Target, the large ribosomal subunit protein eL18 from Candidatus Heimdallarchaeota: MPKRTGPTDSNLIEVINLLKKLSSEHDVQIWKTVAEKLEKPRRQRATVNLSKINRYVNNDEIAVVPGSVLSSGVLDHPVTIAALRFSENAKAKIADSNSKMMTLTELIKNPPEPKKVKIIV

Starting binder, a nanobody of 118 residues: QVQLVESGGGLVQPGGSLRLSCVDSRSIISDSNSNWYRQAPGKERELVAALSKSGNTNYADSVKGRFTISRDNAKNTVYLQMRDLKPEDTAVYYCNLWDPKKGERYPWGQGTQVTVSS

Predicted complex (target, then binder):
């Protein structure tokens, strides 16, 4: 019996389903892409440090991380970051840079224009 | 256009100290994130210190505890105080600002050379 499983956390399952619904209702593929990346086993989900976000995301864009944000690196400008989880040190650095963080549930409630979204994995 | 001029570099022995200065011709330091970068030969430019508009600081792990970023808005100057310098700190140091209106960094200055050797 293989133990390859998708997500079992009811909160994560709800986020995945909301993203798929958002994608279908607005005919926007990017939300389905985020949902699919979240469906991976926990060990295969994105783990992204602030240095990578700083390199690829401008202050008028939104970094969407289908996984966890960790605290290695520095933000040299304000960014908006949506993710499943943030480490405590990452939260502090995001606040110190005048950046915004949000949960994926919060992102879904007021979705940005797809052009402003950068999926960071 | 904004012109950033770095100064204060030089040759110093390991364990020594230097203070770098960055002067902004347009007096926009108080409205921006102010940052210090360095570039060693053959390497990409790396961010070493960040000072947010609100005054919070962040540092690369390699310099944390040894470098201090600060600014003097009246003089339109950003400083990098470097202590306990190591040969690995040898690089050209650049300051830069993030332009929030354009969502990009300003043009780079010439930088100032820091050399740490016996």
């Amino acid at each position: 019996m293989p133990k390859r499983t998708g997500p079992t956390d009811s909160n994560l399952i709800e986020v995945i389903n909301l993203l798929k619904k958002l994608s279908s209702e607005h005919d926007v593929q990017i939300w389905k892409t985020v949902a699919e990346k979240l469906e991976k086993p926990r060990r295969q989900r994105a783990t992204v440090n602030l240095s990578k976000i700083n390199r690829y995301v401008n202050n008028d864009e939104i970094a969407v991380v289908p996984g966890s944000v960790l605290s290695s690196g520095v933000l040299d400008h304000p960014v908006t970051i949506a993710a499943l989880r943030f480490s405590e040190n990452a939260k502090a650095k995001i606040a110190d840079s005048n950046s915004k963080m949000m949960t994926l549930t919060e992102l879904i409630k007021n979705p940005p224009e797809p052009k402003k979204v950068k999926i960071i994995v | 256009q904004v012109q950033l001029v770095e100064s204060g570099g030089g040759l110093v022995q390991p364990g020594g100290s230097l203070r770098l200065s960055c002067v902004d011709s347009r007096s926009i330091i108080s409205d921006s994130n102010s940052n210090w970068y360095r570039q060693a030969p053959g390497k990409e430019r790396e961010l070493v210190a960040a000072l947010s508009k609100s005054g919070n600081t962040n540092y690369a792990d390699s310099v944390k505890g040894r470098f201090t970023i600060s600014r003097d808005n009246a003089k339109n100057t950003v400083y990098l105080q470097m202590r306990d310098l190591k040969p690995e700190d040898t690089a050209v140091y650049y300051c830069n600002l993030w332009d929030p209106k354009k969502g990009e960094r300003y043009p780079w200055g010439q930088g100032t050379q820091v050399t740490v050797s016996s």

The site is built mostly from the target's loops, with Asn58 to Asp60, Gly73 to Pro78 and Asn98 joined by helical Asn54, Arg55, Lys93 and Asp96. In the starting design, binder Asn35, Tyr37, Leu47 and Arg105 surround target Asp76. CDR2 reaches target Val74 and Asp96 to Asn98, while CDR3 meets target Asn59 and His77. Both chains are numbered sequentially, without an antibody numbering scheme. All structures and outcomes here are computed rather than measured. Each variant is made from the incumbent, the best design so far, and compared with it.

The first change is P100D, in CDR3, where the proline's backbone hydrogen-bonds to target Asn59. The variant ranks higher and becomes the incumbent. Aspartate keeps the same backbone bond, so the contacts do not explain the gain, though replacing a rigid proline may let the loop settle more easily.

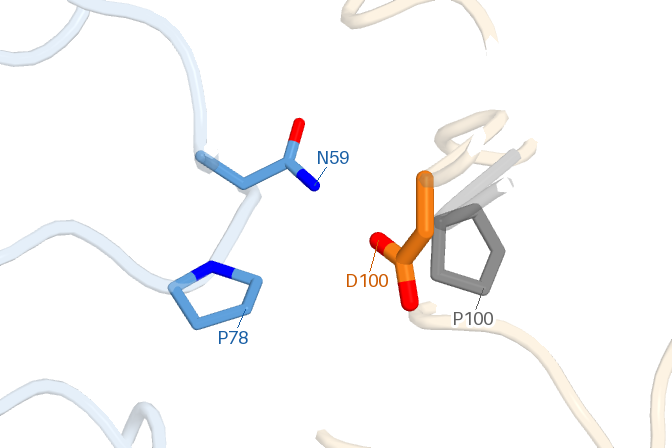
P100D beside target Asn59 and Pro78, with the old side chain gray, the new one orange and the target's residues blue. In every panel, a dashed line is a polar contact in that particular model; a bond that most other predictions lack is treated as absent in the text.

G103S alters a CDR3 glycine that only grazes target Asn58 and Asn59. The predicted effect is positive, and the change is carried forward. Serine rests against target Asn58 and hydrogen-bonds to Asn59 and Asp60. A small, neutral hydroxyl probably suits this polar loop because it supplies hydrogen bonds with little added bulk.

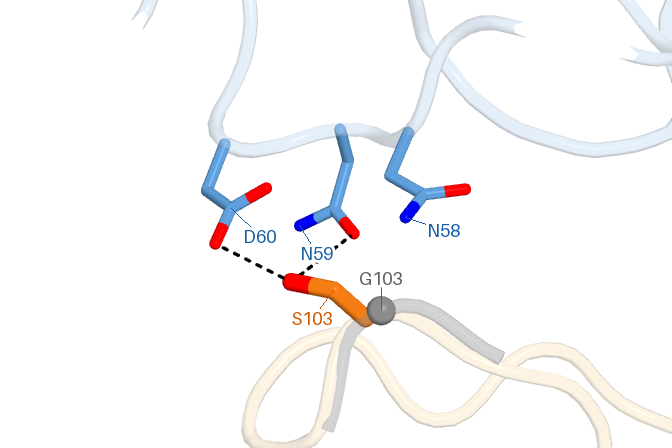
G103S with target Asn58, Asn59 and Asp60.

N35Y+N56W+W98Q involves all three CDRs. Binder Asn35 lies against target Asp76 and bonds to its backbone, Asn56 rests on target Asp96, and Trp98 covers target Asn58, Asn59 and His77, hydrogen-bonding to Asn59. This variant ranks far lower, and no reliable binding arrangement emerges. Crowding by the new rings or loss of the tryptophan's broad face could be responsible.

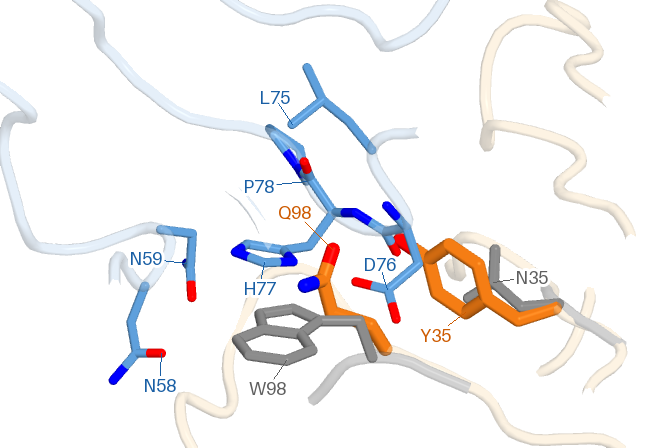
W98Q and N35Y overlaid on the incumbent's pose, with target Asn58, Asn59 and Leu75 to Pro78.

In S54N+N58G+D99G, binder Ser54 starts with a hydrogen bond to target Asn98. Binder Asn58 only brushes target Val74, Lys93 and Asp96, as Asp99 does target Asn59. The combination is predicted to be very harmful, leaving the nanobody's placement uncertain. The glycines may loosen the binder's backbone, but no change can be blamed individually.

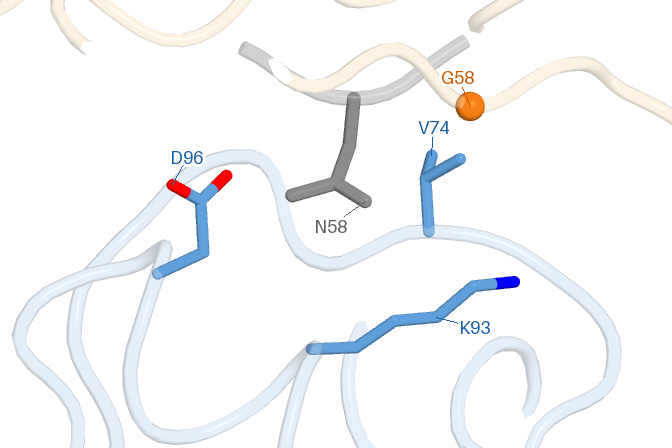
N58G with target Val74, Lys93 and Asp96.

N35S+N58D+W98Y revisits binder Asn35 at target Asp76, Asn58 near target Val74 and Lys93, and Trp98 across target Asn58, Asn59 and His77. It ranks higher, and all three changes enter the incumbent. Ser35 hydrogen-bonds to target Asp76, and Asp58 lies against target Val74 and forms a salt bridge with Lys93. Tyr98 keeps a ring on target Asn59 and His77 while bonding to target Asn58 and the Asn59 backbone. Binder Ala50 also meets Asp76, although hydrogen bonds from Ser52 to the target Asp96 backbone and from Ser103 to target Asp60 disappear. The charge pair and the tyrosine's polar contacts are plausible sources of the gain, but this variant cannot separate them.

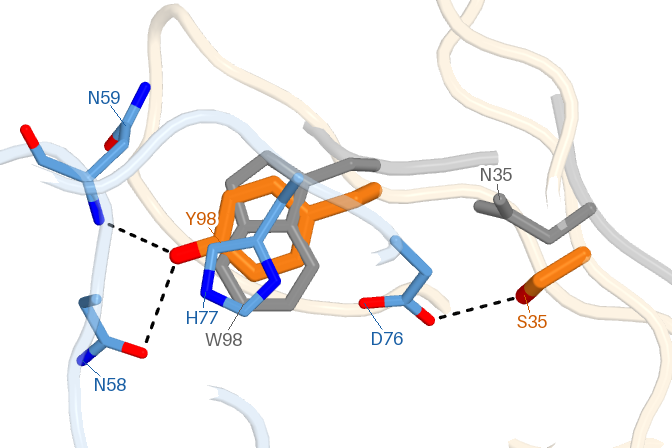
W98Y and N35S with target Asn58, Asn59, Asp76 and His77.

K101R exchanges one positive residue for another at a CDR3 position with no persistent target contact. The predicted effect is strongly negative. Arginine makes no lasting contact either, yet the nanobody moves: its Leu47 leaves target Val74 and Asp76, and its Ala50 trades Asp76 for Val74. Nothing at position 101 itself accounts for this movement.

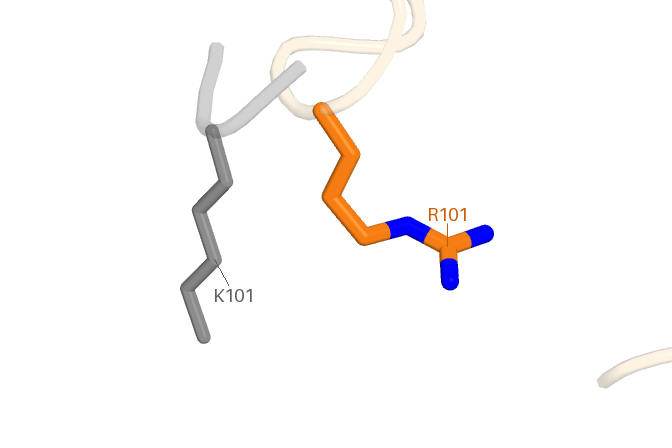
K101R, with the incumbent overlaid on the variant's pose and no target residue near enough to draw.

N33V+Y98S+S103T changes a CDR1 asparagine that skims target Asp76 and Pro78, the tyrosine spanning target Asn58, Asn59 and His77, and the serine that bonds to target Asn59 and rests on Asp60. The variant ranks lower. Val33 lies against target Asp76, Ser98 makes only glancing contacts, and Thr103 bonds to target Asn59 through its backbone. The pose moves, again detaching binder Leu47. Loss of the ring is a likely contributor, though it is not tested alone here.

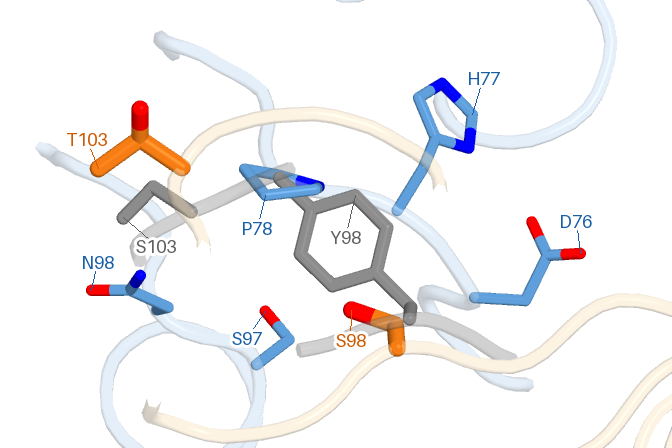
Y98S and S103T, with the incumbent overlaid on the variant's pose, near target Asp76 to Pro78, Ser97 and Asn98.

N33G alone removes the side chain that lightly touches target Asp76 and Pro78. It is predicted to be very harmful. Glycine still grazes Asp76, but the nanobody repositions, and binder Tyr37 loses its hydrogen bond to that aspartate while Leu47 leaves target Val74. Asn33 may help shape CDR1, a role its sparse contacts would not reveal.

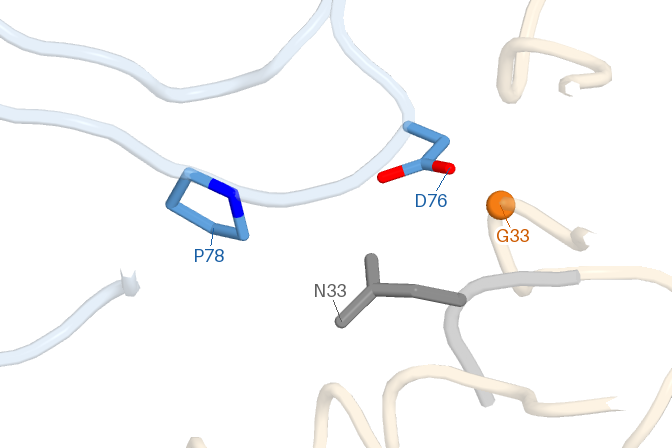
N33G with target Asp76 and Pro78.

S54E+S103Q+R105Y replaces the binder serines that hydrogen-bond to target Asn98 and Asn59, together with the arginine that forms a salt bridge to target Asp76. It ranks far below the incumbent and yields no dependable pose. Removing the charge partner of Asp76 is one possible cause, and fitting longer side chains into both serine positions is another.

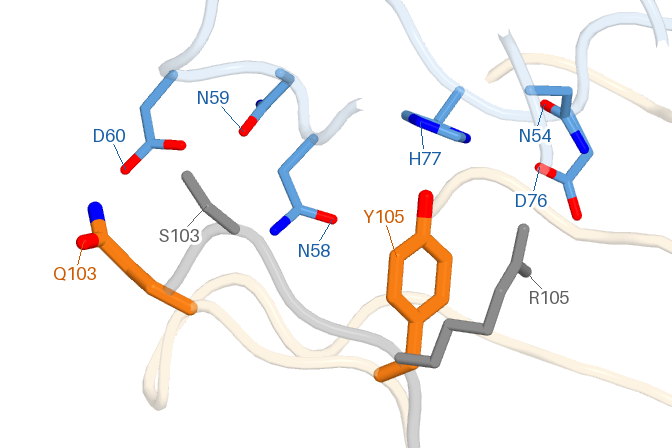
R105Y and S103Q overlaid on the incumbent's pose, with target Asn54, Asn58 to Asp60, Asp76 and His77.

Y98H changes only the tyrosine that bonds to target Asn58 and Asn59 and lies on His77. The predicted effect is sharply negative, with no trustworthy placement of the binder. Histidine is aromatic, but its smaller ring probably cannot cover the surface that tyrosine or tryptophan does.

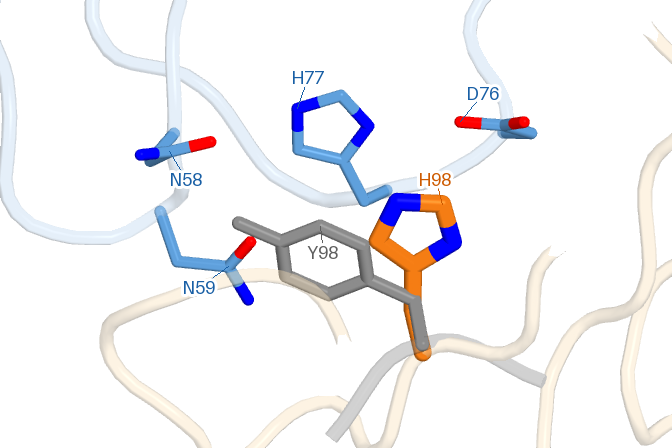
Y98H with target Asn58, Asn59, Asp76 and His77.

S35N restores the original residue in place of the serine that touches and hydrogen-bonds to target Asp76. It is predicted to be harmless, ranking about level, and the incumbent keeps serine. Asparagine bonds to the Asp76 backbone, and binder Ser103 regains its bond to target Asp60, while binder Ala50 and Asp100 lose contact with target Asp76 and Pro78, respectively. Either small polar residue appears to serve, which suggests that the earlier triple change owed its gain to N58D, W98Y or both.

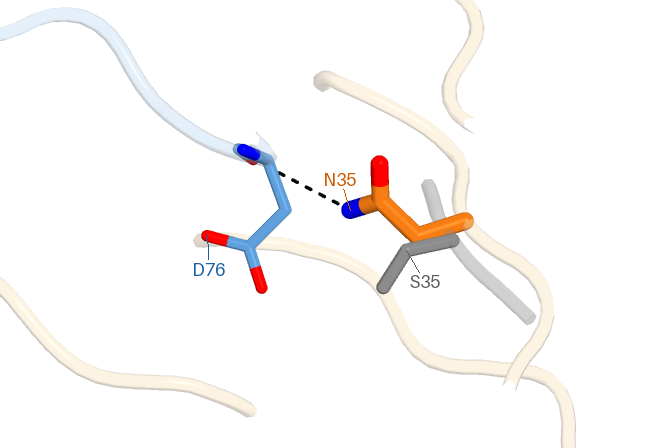
S35N with target Asp76.

D58L substitutes a hydrophobic side chain for the CDR2 aspartate that contacts target Val74 and pairs with Lys93. The variant ranks much lower, and its binding mode is unresolved. Although leucine might seem a match for valine, it offers the lysine neither a charge nor a hydrogen bond, so polarity appears to matter more here.

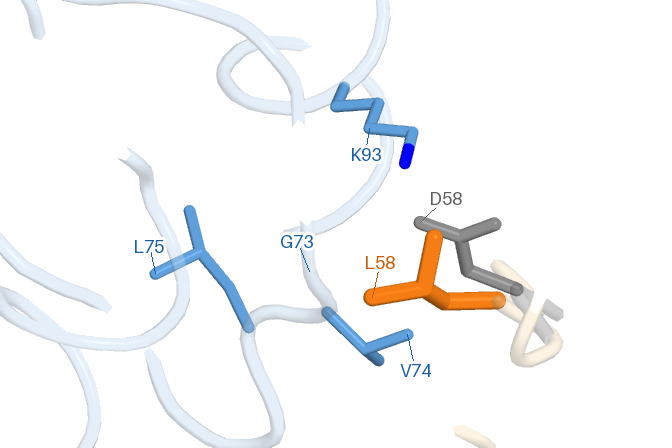
D58L overlaid on the incumbent's pose, with target Gly73 to Leu75 and Lys93.

N33Y+A50G+Y98V alters binder Asn33 at the margin of target Asp76 and Pro78, Ala50 against Asp76, and Tyr98 across target Asn58, Asn59 and His77. Together the changes are predicted to be very harmful, and no credible pose results. Valine lacks the tyrosine's reach and hydroxyl, but added bulk at 33 or the missing methyl at 50 could also contribute.

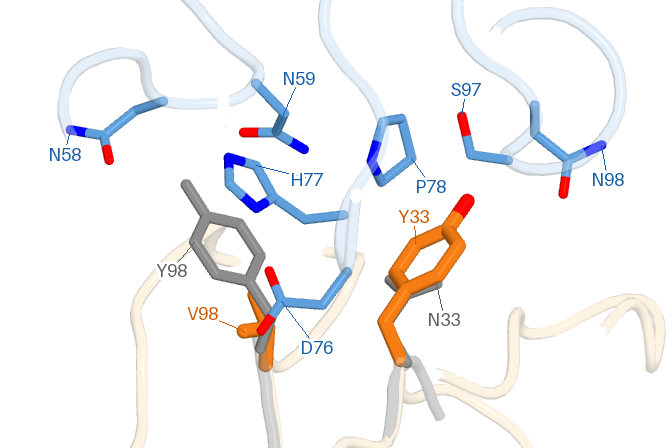
Y98V and N33Y overlaid on the incumbent's pose, with target Asn58, Asn59, Asp76 to Pro78, Ser97 and Asn98.

S103D places a carboxylate where serine hydrogen-bonds to target Asn59 and rests on Asp60. The predicted effect is strongly negative. Aspartate only skims target Asn59 and Pro78, and the displaced nanobody loses its Leu47 contacts. Repulsion from target Asp60 is a reasonable explanation, consistent with the benefit of a neutral hydroxyl here.

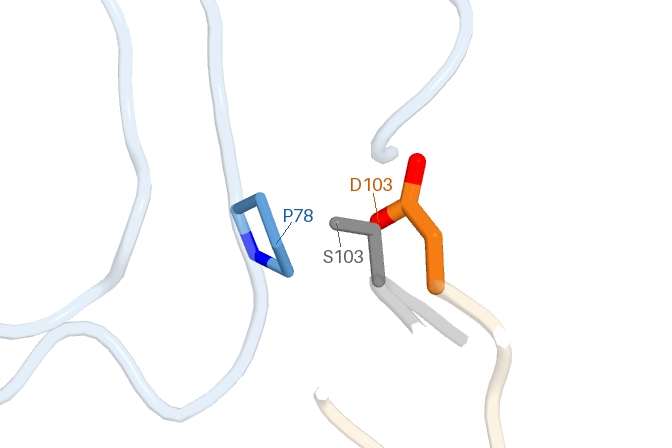
S103D near target Pro78, with the incumbent overlaid on the variant's pose.

S52D concerns a CDR2 serine in faint contact with target Asp96 and Asn98. This variant ranks far lower. The new aspartate lies against target Val74 in an altered pose, and binder Leu47 and Ala50 both leave target Asp76. A negative charge so near target Asp96 may push the loop away.

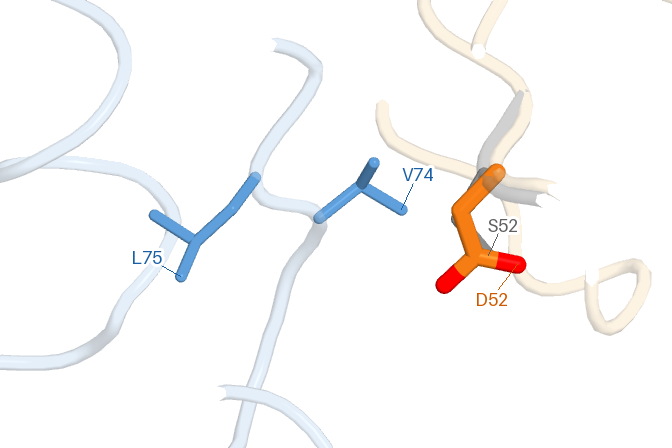
S52D near target Val74 and Leu75, with the incumbent overlaid on the variant's pose.

Y98N puts an amide in place of the ring that contacts target Asn58, Asn59 and His77. The change is predicted to be severely harmful and gives no reliable complex. Asparagine can form hydrogen bonds, but it is probably too short to bridge the two target loops.

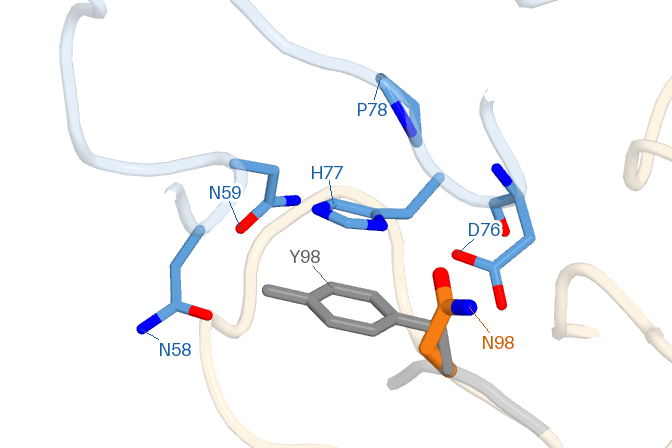
Y98N overlaid on the incumbent's pose, with target Asn58, Asn59 and Asp76 to Pro78.

Y59H changes a CDR2 tyrosine that just reaches target Val74. It ranks far lower, and histidine holds no lasting contact with the target. So small a loss hardly explains the result, although the tyrosine may support the nanobody's own structure next to its Asp58.

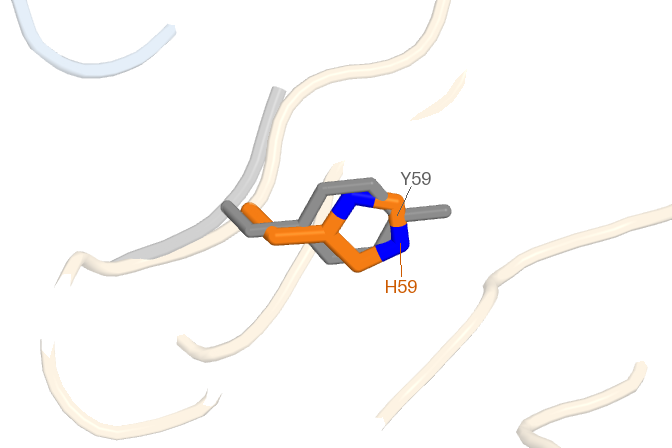
Y59H, with the incumbent overlaid on the variant's pose and no target residue within drawing range.

In A50L+N56D+Y98R, binder Ala50 begins against target Asp76, Asn56 bonds to the target Asp96 backbone, and Tyr98 spans target Asn58, Asn59 and His77. The predicted effect is heavily negative, with the pose left undetermined. Leucine could crowd Asp76, aspartate could repel Asp96, and arginine lacks an aromatic ring, but their contributions cannot be distinguished.

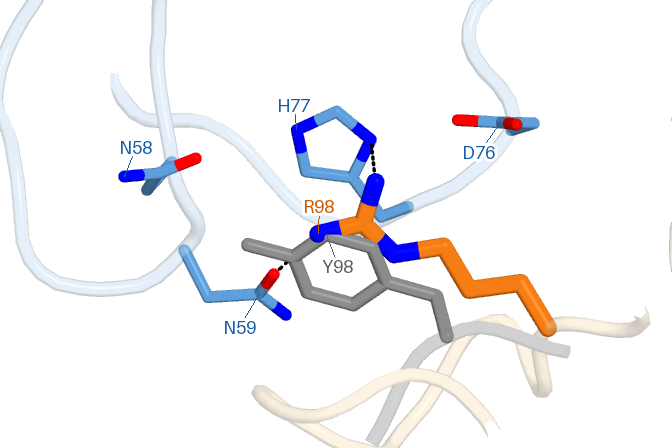
Y98R with target Asn58, Asn59, Asp76 and His77.

S35R introduces a long, positive side chain where serine hydrogen-bonds to target Asp76. The variant ranks far lower and has no convincing pose. Despite the complementary charge, arginine is probably too large for a position that accommodates serine and asparagine, and binder Arg105 already pairs with that aspartate.

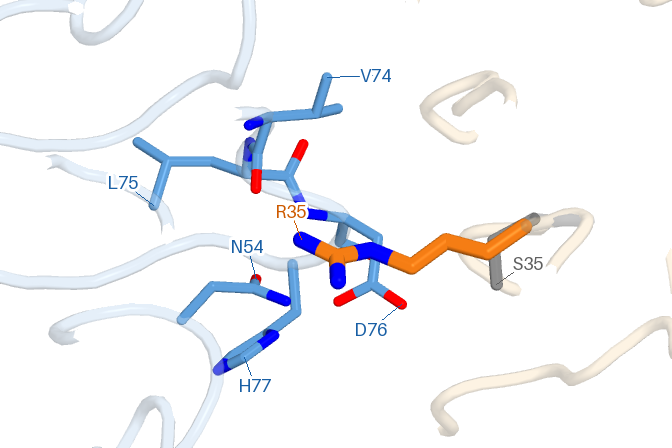
S35R overlaid on the incumbent's pose, with target Asn54 and Val74 to His77.

The best design overall carries N35S+N58D+W98Y+P100D+G103S. It ranks far higher than the start, and its modelled interface is of moderate confidence.

Final sequence: QVQLVESGGGLVQPGGSLRLSCVDSRSIISDSNSSWYRQAPGKERELVAALSKSGNTDYADSVKGRFTISRDNAKNTVYLQMRDLKPEDTAVYYCNLYDDKKSERYPWGQGTQVTVSS

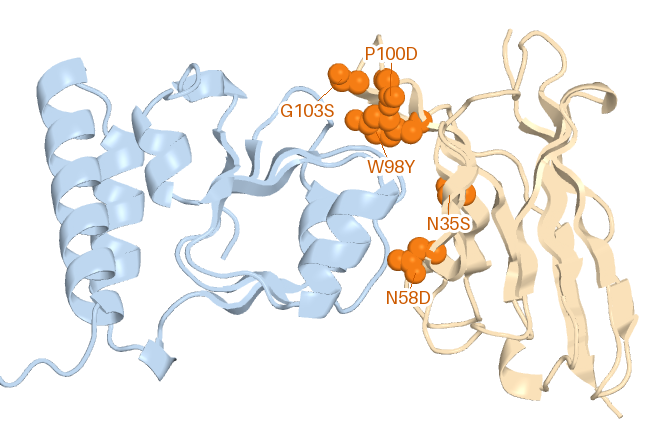
The whole final complex, with the target pale blue, the binder pale orange and side chains that differ from the start as orange spheres.

The predictions favor a binder that encloses target Asp76 with a small polar residue at 35, a hydrogen bond from Tyr37, a salt bridge from Arg105, and nonpolar contact from Leu47 and Ala50. Leu47 also rests on target Val74, a contact repeatedly lost in lower-ranking poses. Toward target Asn58, Asn59 and His77, they favor a large aromatic residue at 98, with tyrosine in the best design, supported by aspartate rather than proline at 100 and a neutral serine at 103. In CDR2, Asp58 complements target Lys93, while Ser54 and Asn56 hydrogen-bond to target Asn98 and Asp96. Binder Glu44 also pairs with target Arg55, though no variant tests it.

The same predictions argue against bulk at binder position 35, smaller side chains at 98, a hydrophobic residue at 58, and negative charge at 52 or 103, close to the target's own aspartates. They also favor retaining binder Asn33, Tyr59 and Lys101, which contact the target little or not at all, yet each rank far above the replacement tried alone at that position.